# Varying a nanobody against a Cro/C1-type helix-turn-helix protein

The target was a Cro/C1-type helix-turn-helix DNA-binding domain-containing protein from Weeksellaceae, or possibly one domain of it. The binder was a nanobody of 118 residues.

Target sequence: MGLNIEKVLHQKGLNKAKLAELLGRKDNRSYVTNLLKSPSYASLEKIADVLGVDVKDLFDDTKDEDLTALIDYKGEFFRANTIEELQNIVGVIKEKTKI

Starting nanobody: QVQLQESGGGLVQPGGSLRLSCAASGSVSDIAYMGWYRQVPGKERELVATINLIGETKFADSARGRFTISRGNAKNTVYLQMNNLKPEDTAVYYCWSRLLGGRGAQTWGQGTQVTVSS

The predicted pose of the binder on its target:
Amino acid sequence: MGLNIEKVLHQKGLNKAKLAELLGRKDNRSYVTNLLKSPSYASLEKIADVLGVDVKDLFDDTKDEDLTALIDYKGEFFRANTIEELQNIVGVIKEKTKI
Amino acid sequence: QVQLQESGGGLVQPGGSLRLSCAASGSVSDIAYMGWYRQVPGKERELVATINLIGETKFADSARGRFTISRGNAKNTVYLQMNNLKPEDTAVYYCWSRLLGGRGAQTWGQGTQVTVSS
């Protein structure tokens, strides 16, 4: 898994409840936790905007991995940490574009 | 739908100050960033300053230390205080906003002329 917004939240002096409030979900204390279980690129962009960072900053950069690719294709989010994963994503995108 | 209206431009002597204001109307609840760009005829529009929802600011190098940006309590008004103005600050200043989501709709005001003339 690569997504870790708690690091960014601590750097900004915020927590998940405050982030939910800034996203317009003040009365839903679990909103951020549930969103992060199956995030879309659009939702990650909104979180990044609120926190004043780039989308890539929402992910851990695991120092043992040489590759991190974040791909937005027509609103669909893809993440790859190996060349094999990247090749699979390219294949999926090619299938979507042949029509 | 967001509309932006600038005010506060004008003619000022070098070393002087101006305060620009911009009011957003319409669907303002989703505005994440507000700020100011400027354009000298024949050049591309360039960033002056932005401010986000948590109050963090960014400035072009040419503005840093001389300009300040603030956002009203309702988050739909932005102000640019410009001090120690120089002739090279002469430009049309555009209010700018962007909705949450990064690549979302940007909105531009019509612009207000700032002229710094000796």

The site was mostly helical, comprising target K12, L22, L23, E45, K46, D49, V50 and L51, with L14, G24, G52 and D54 contributed by loops. Numbering is sequential along each chain and follows no antibody scheme. All structures and effects described here were computed from models of the interface, and none was measured.

## L to P at position 53 and G to K at position 102

Changing L to P at position 53 and G to K at position 102 gave a predicted gain over the starting nanobody, which had no reliable placement on the target. In the variant, P53 in CDR2 rested against target V50, and K102 in CDR3 formed a salt bridge with target D54. Proline may have steadied its loop, while lysine supplied a charge that glycine lacked, but their contributions could not be separated. This variant became the parent sequence.

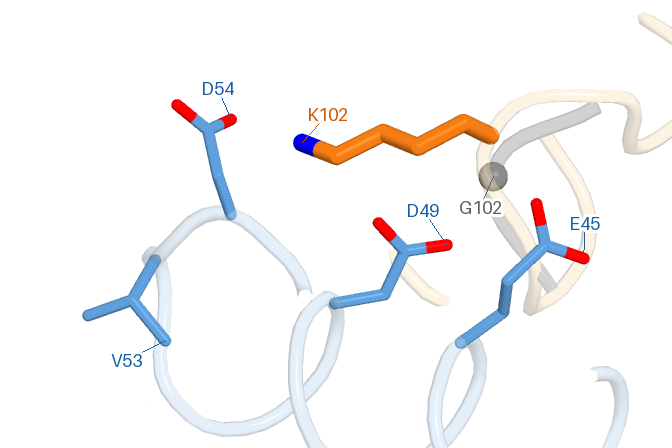
G to K at position 102 near target E45, D49, V53 and D54, with the old side chain gray, the new one orange and target residues blue. Throughout, dashed lines are the polar contacts of just the one model drawn; the discussion ignores those that don't recur across predictions.

## L to R at position 100

Computed binding went down sharply with L to R at position 100. The parent's CDR3 leucine lay against target K46 and V50, whereas the variant had no dependable pose. A positive charge beside K46 may have been hard to accommodate in this parent, which was kept.

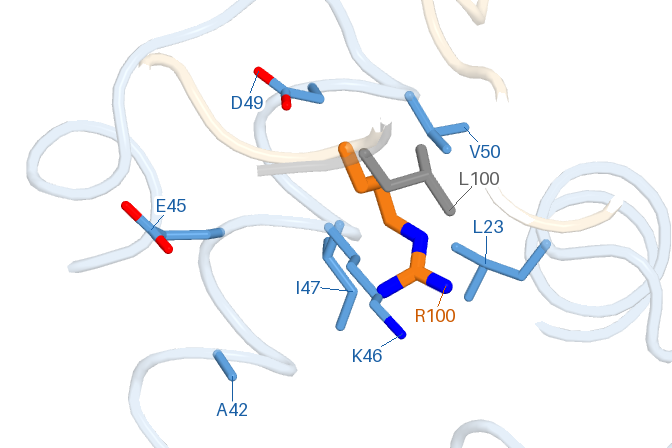
L to R at position 100, laid onto the parent's pose, with target L23, K46, D49 and V50 among the residues drawn.

## Y to N at position 33 and E to W at position 56

The pair Y to N at position 33 and E to W at position 56 was predicted to be very damaging. Y33 in CDR1 had leaned on target D49, and E56 in CDR2 had made a salt bridge with target K12. Asparagine offers less packing surface and tryptophan has no charge, so either could have explained the loss. The variant could not be placed reliably and was dropped.

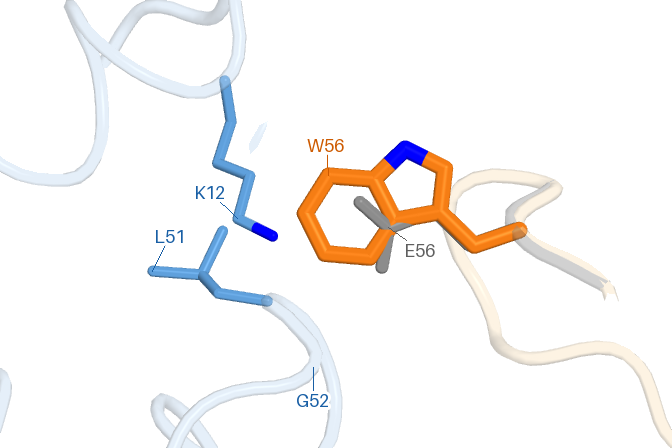
E to W at position 56, superimposed on the parent's pose beside target K12, L51 and G52.

## R to K at position 98 and G to N at position 101

A large predicted loss followed R to K at position 98 with G to N at position 101. Both CDR3 residues had held target D49, R98 through a salt bridge and G101 through a backbone hydrogen bond. Lysine keeps the charge but lacks arginine's broad hydrogen-bonding head, and asparagine adds bulk where there was none. The pose became uncertain, and neither change was retained.

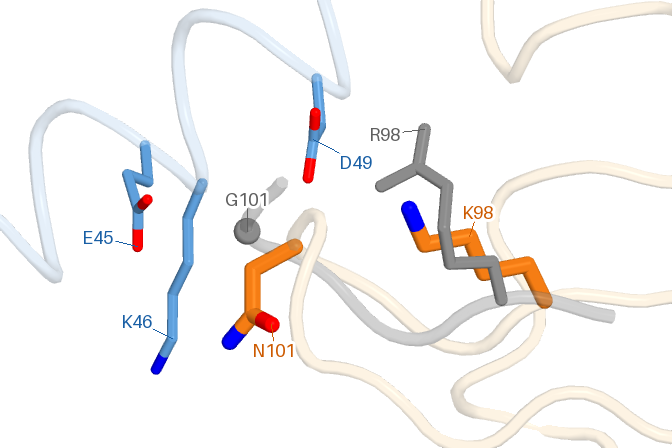
R to K at position 98 and G to N at position 101, with target E45, K46 and D49.

## E to F at position 56 and R to K at position 103

For E to F at position 56 together with R to K at position 103, the predicted effect was strongly negative. The parent had salt bridges from E56 to target K12 and from R103 in CDR3 to target E45, while the discarded variant had no trustworthy pose. Both aromatic replacements of E56 had now accompanied large losses, suggesting that K12 needed an acidic partner, although each came with a second change.

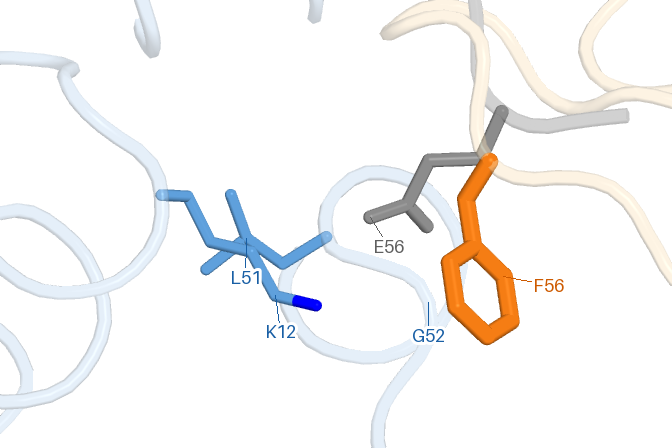
E to F at position 56, shown with target K12, L51 and G52.

## S to D at position 29 and K to R at position 102

Combining S to D at position 29 with K to R at position 102 was predicted to be tolerated, leaving computed binding about level. Position 29 in CDR1 made no consistent target contact as either residue. R102 gave up the lysine's salt bridge to target D54, instead packing and pairing with target E45 and hydrogen bonding to target Y41. One acidic partner apparently substituted for another, and the parent stayed in place.

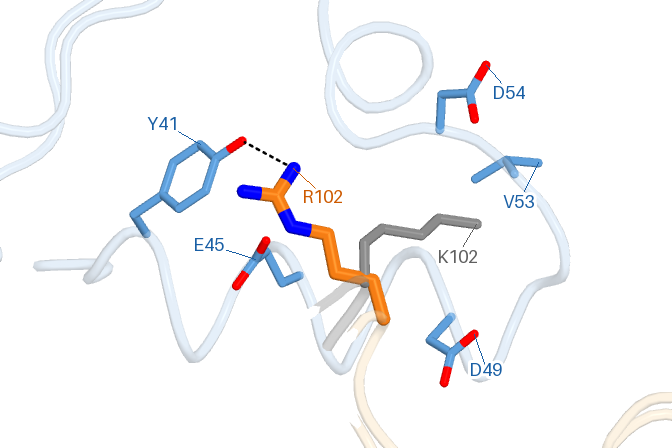
K to R at position 102 among target Y41, E45, D49, V53 and D54.

## P to I at position 53

On its own, P to I at position 53 was predicted to weaken binding. Proline had packed against target V50, but with isoleucine the nanobody had no settled placement. Since both residues are nonpolar, the ring's shape or its restraint on the CDR2 backbone probably mattered more than hydrophobicity. Proline was kept.

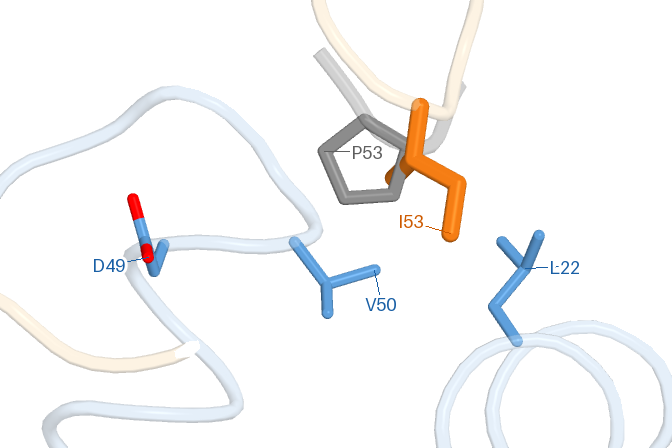
P to I at position 53, with target L22, D49 and V50.

## P to L at position 53 and K to Y at position 102

Computed binding fell with P to L at position 53 and K to Y at position 102. The variant restored the starting leucine in place of the ring that touched target V50, and removed the charge that paired with target D54. Either could have accounted for its uncertain pose, and it was set aside.

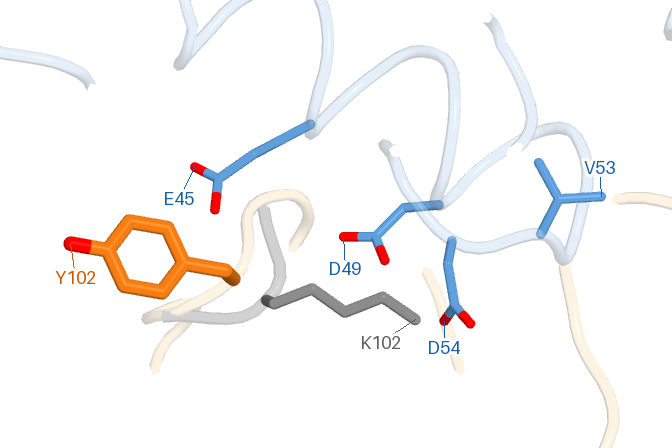
K to Y at position 102 near target E45, D49, V53 and D54.

## L to F at position 100

The single change L to F at position 100 produced a predicted loss. Leucine's contacts with target K46 and V50 gave way to an unreliable model. A rigid, flat ring may have fitted this surface less well than a pliable aliphatic chain, so hydrophobicity alone seemed insufficient. The parent was unchanged.

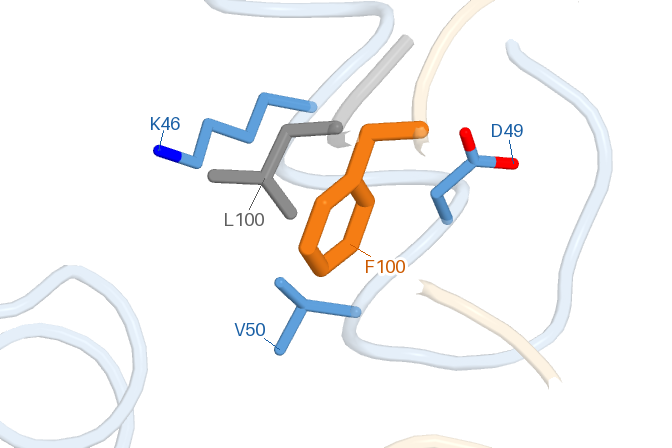
L to F at position 100 beside target K46, D49 and V50.

## G to S at position 101

The predicted effect of G to S at position 101 was negative. Glycine had hydrogen bonded through its backbone to target D49, and the serine variant had no well-defined pose. That bond needs no side chain, so the loop may have relied on glycine's small size or conformational freedom to present it. Glycine stayed.

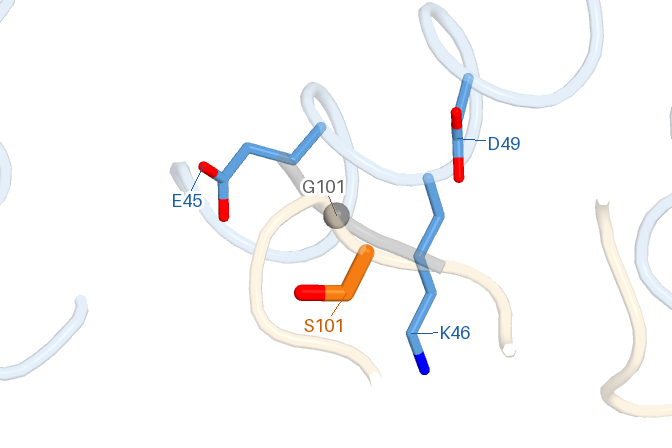
G to S at position 101, with target E45, K46 and D49.

## P to I at position 53 and K to R at position 102

Pairing P to I at position 53 with K to R at position 102 lowered computed binding. Without a dependable pose, neither the contact with target V50 nor the salt bridge to target D54 could be followed. Isoleucine had already caused a loss alone, and arginine evidently did not rescue it. Neither was carried forward.

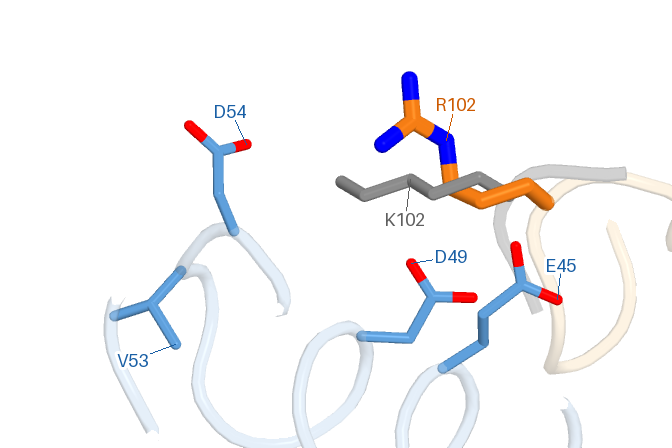
K to R at position 102, drawn with target E45, D49, V53 and D54.

## L to W at position 100 and G to N at position 101

Together, L to W at position 100 and G to N at position 101 were predicted to weaken binding greatly. These neighbours had provided packing on target K46 and V50 and the backbone bond to target D49. Enlarging both plausibly crowded a closely fitted stretch of CDR3, consistent with the separate phenylalanine and serine results. The variant found no convincing placement and was abandoned.

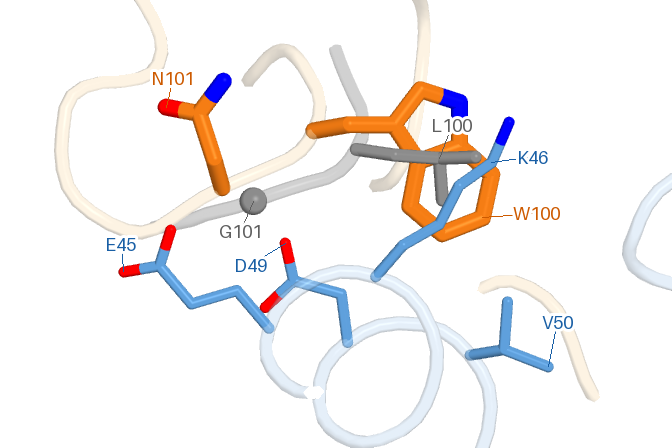
L to W at position 100 and G to N at position 101, with target E45, K46, D49 and V50.

## I to L at position 54 and K to R at position 102

There was a predicted loss for I to L at position 54 with K to R at position 102. The nanobody's I54, in CDR2, had packed against target K12 and L51, and K102 had paired with target D54. The variant's pose was unresolved, and the parent was retained. Because R102 had been tolerated in one earlier variant, leucine's different branching was the likelier cause, though it was not isolated.

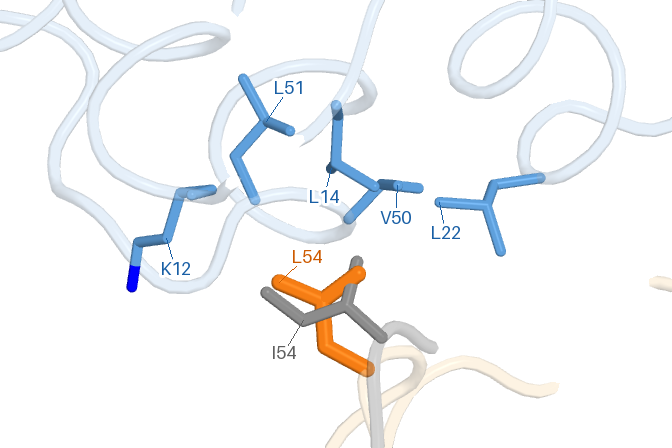
I to L at position 54 near target K12, L14, L22, V50 and L51.

## Y to H at position 33

The change Y to H at position 33 was predicted to be advantageous. Tyrosine had only packed against target D49, whereas histidine kept that contact and added a hydrogen bond. Its smaller ring probably put a donor nitrogen at a suitable distance from the aspartate. Elsewhere, K102 gained packing and a backbone hydrogen bond with target E45. This variant became the parent sequence.

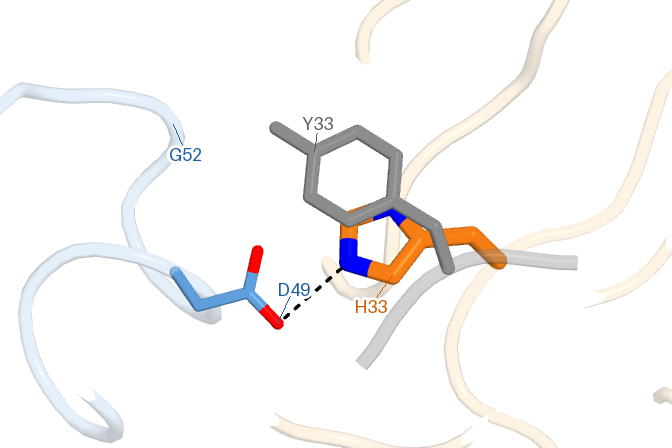
Y to H at position 33, with target D49 and G52.

## R to Y at position 98 and L to I at position 99

Computed binding dropped steeply on making R to Y at position 98 and L to I at position 99. R98 had formed a salt bridge with target D49, which its CDR3 neighbour L99 only grazed. Losing the charge was the more plausible explanation, but the paired changes and uncertain pose left that open. Both were rejected.

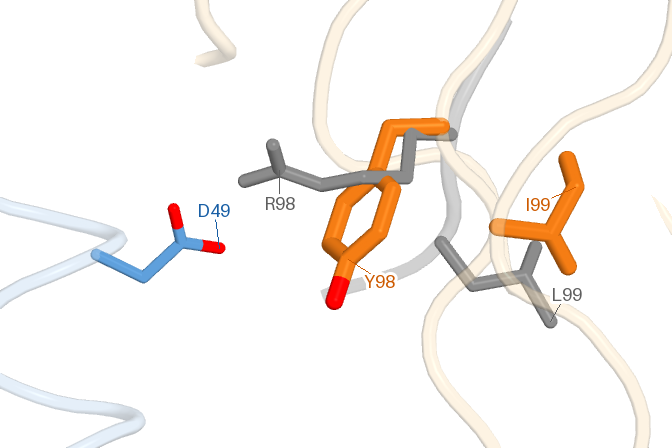
R to Y at position 98 and L to I at position 99, overlaid on the parent's pose with target D49.

## I to W at position 54

By itself, I to W at position 54 was predicted to be highly damaging. In this parent, the isoleucine nestled against target K12, V50 and L51, while the tryptophan variant could not be positioned reliably. The indole was probably too large for that patch, which, like the leucine variant, suggested a close dependence on shape. Isoleucine was kept.

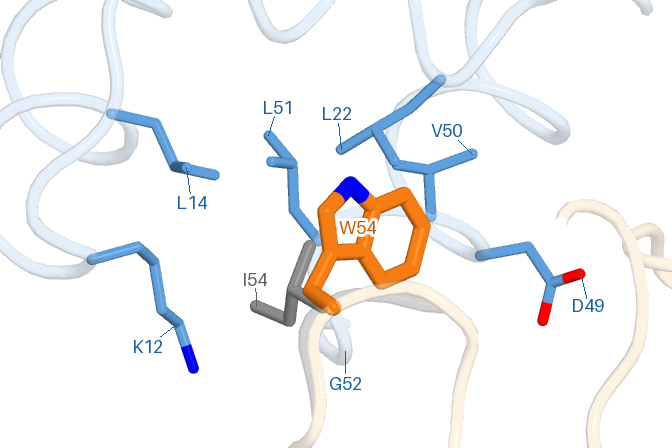
I to W at position 54, laid onto the parent's pose among target residues including K12, V50 and L51.

## L to F at position 99 and L to R at position 100

Computed binding went up with L to F at position 99 and L to R at position 100, and both were carried forward. F99, like the leucine, only brushed target D49. L100 had packed on target K46, D49 and V50; R100 kept K46 and V50, added target L23 and hydrogen bonded to the backbone of target L22. Meanwhile, the nanobody's I54 lost contact with target V50, and K102 lost its salt bridge to target D54.

Arginine's long stem can pack while its tip reaches a backbone carbonyl, yet the same change alone had caused a large predicted loss in the earlier parent. F99, H33 or both may have made the difference, but the contacts did not reveal how.

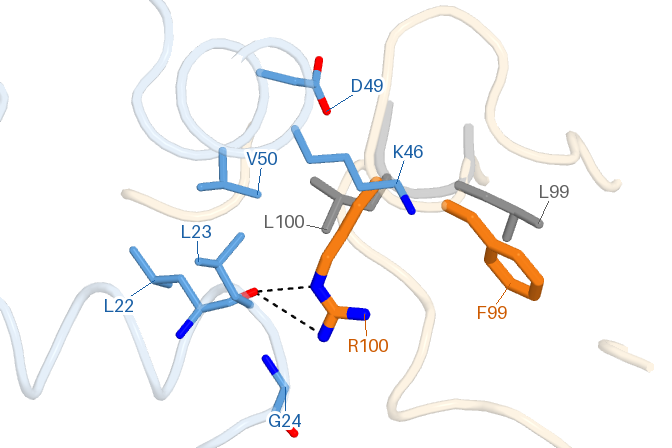
L to F at position 99 and L to R at position 100, with target L22, L23, G24, K46, D49 and V50.

## The resulting design and what the target favors

The best design carried H33, P53, F99, R100 and K102. Its predicted binding was far better than that of the starting nanobody, although its modelled interface was only moderately confident.

Final nanobody: QVQLQESGGGLVQPGGSLRLSCAASGSVSDIAHMGWYRQVPGKERELVATINPIGETKFADSARGRFTISRGNAKNTVYLQMNNLKPEDTAVYYCWSRFRGKRGAQTWGQGTQVTVSS

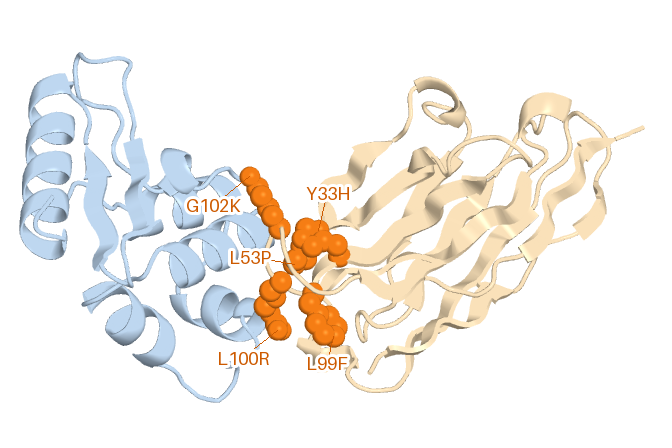
The whole final complex, with the target pale blue, the binder pale orange and side chains that differ from the start as orange spheres.

The predictions favored surrounding target D49 with polar partners: a hydrogen-bonding histidine at binder position 33, a salt-bridging arginine at 98 and the backbone of glycine at 101. They also favored compact nonpolar residues in CDR2, with P53 against target V50 and I54 against target K12 and L51, beside an acidic E56 paired with K12. Binder position 102 suited lysine, and apparently tolerated arginine, near target E45. Position 100 suited an aliphatic stem across target K46 and V50, with arginine favored only in the company of H33 and F99.

The predictions argued against aromatic bulk at binder positions 54 and 100, adding a side chain at 101, and exchanging P53 for a branched aliphatic residue. Replacing E56, R98 or R103 was also disfavored, though that evidence came entirely from paired changes.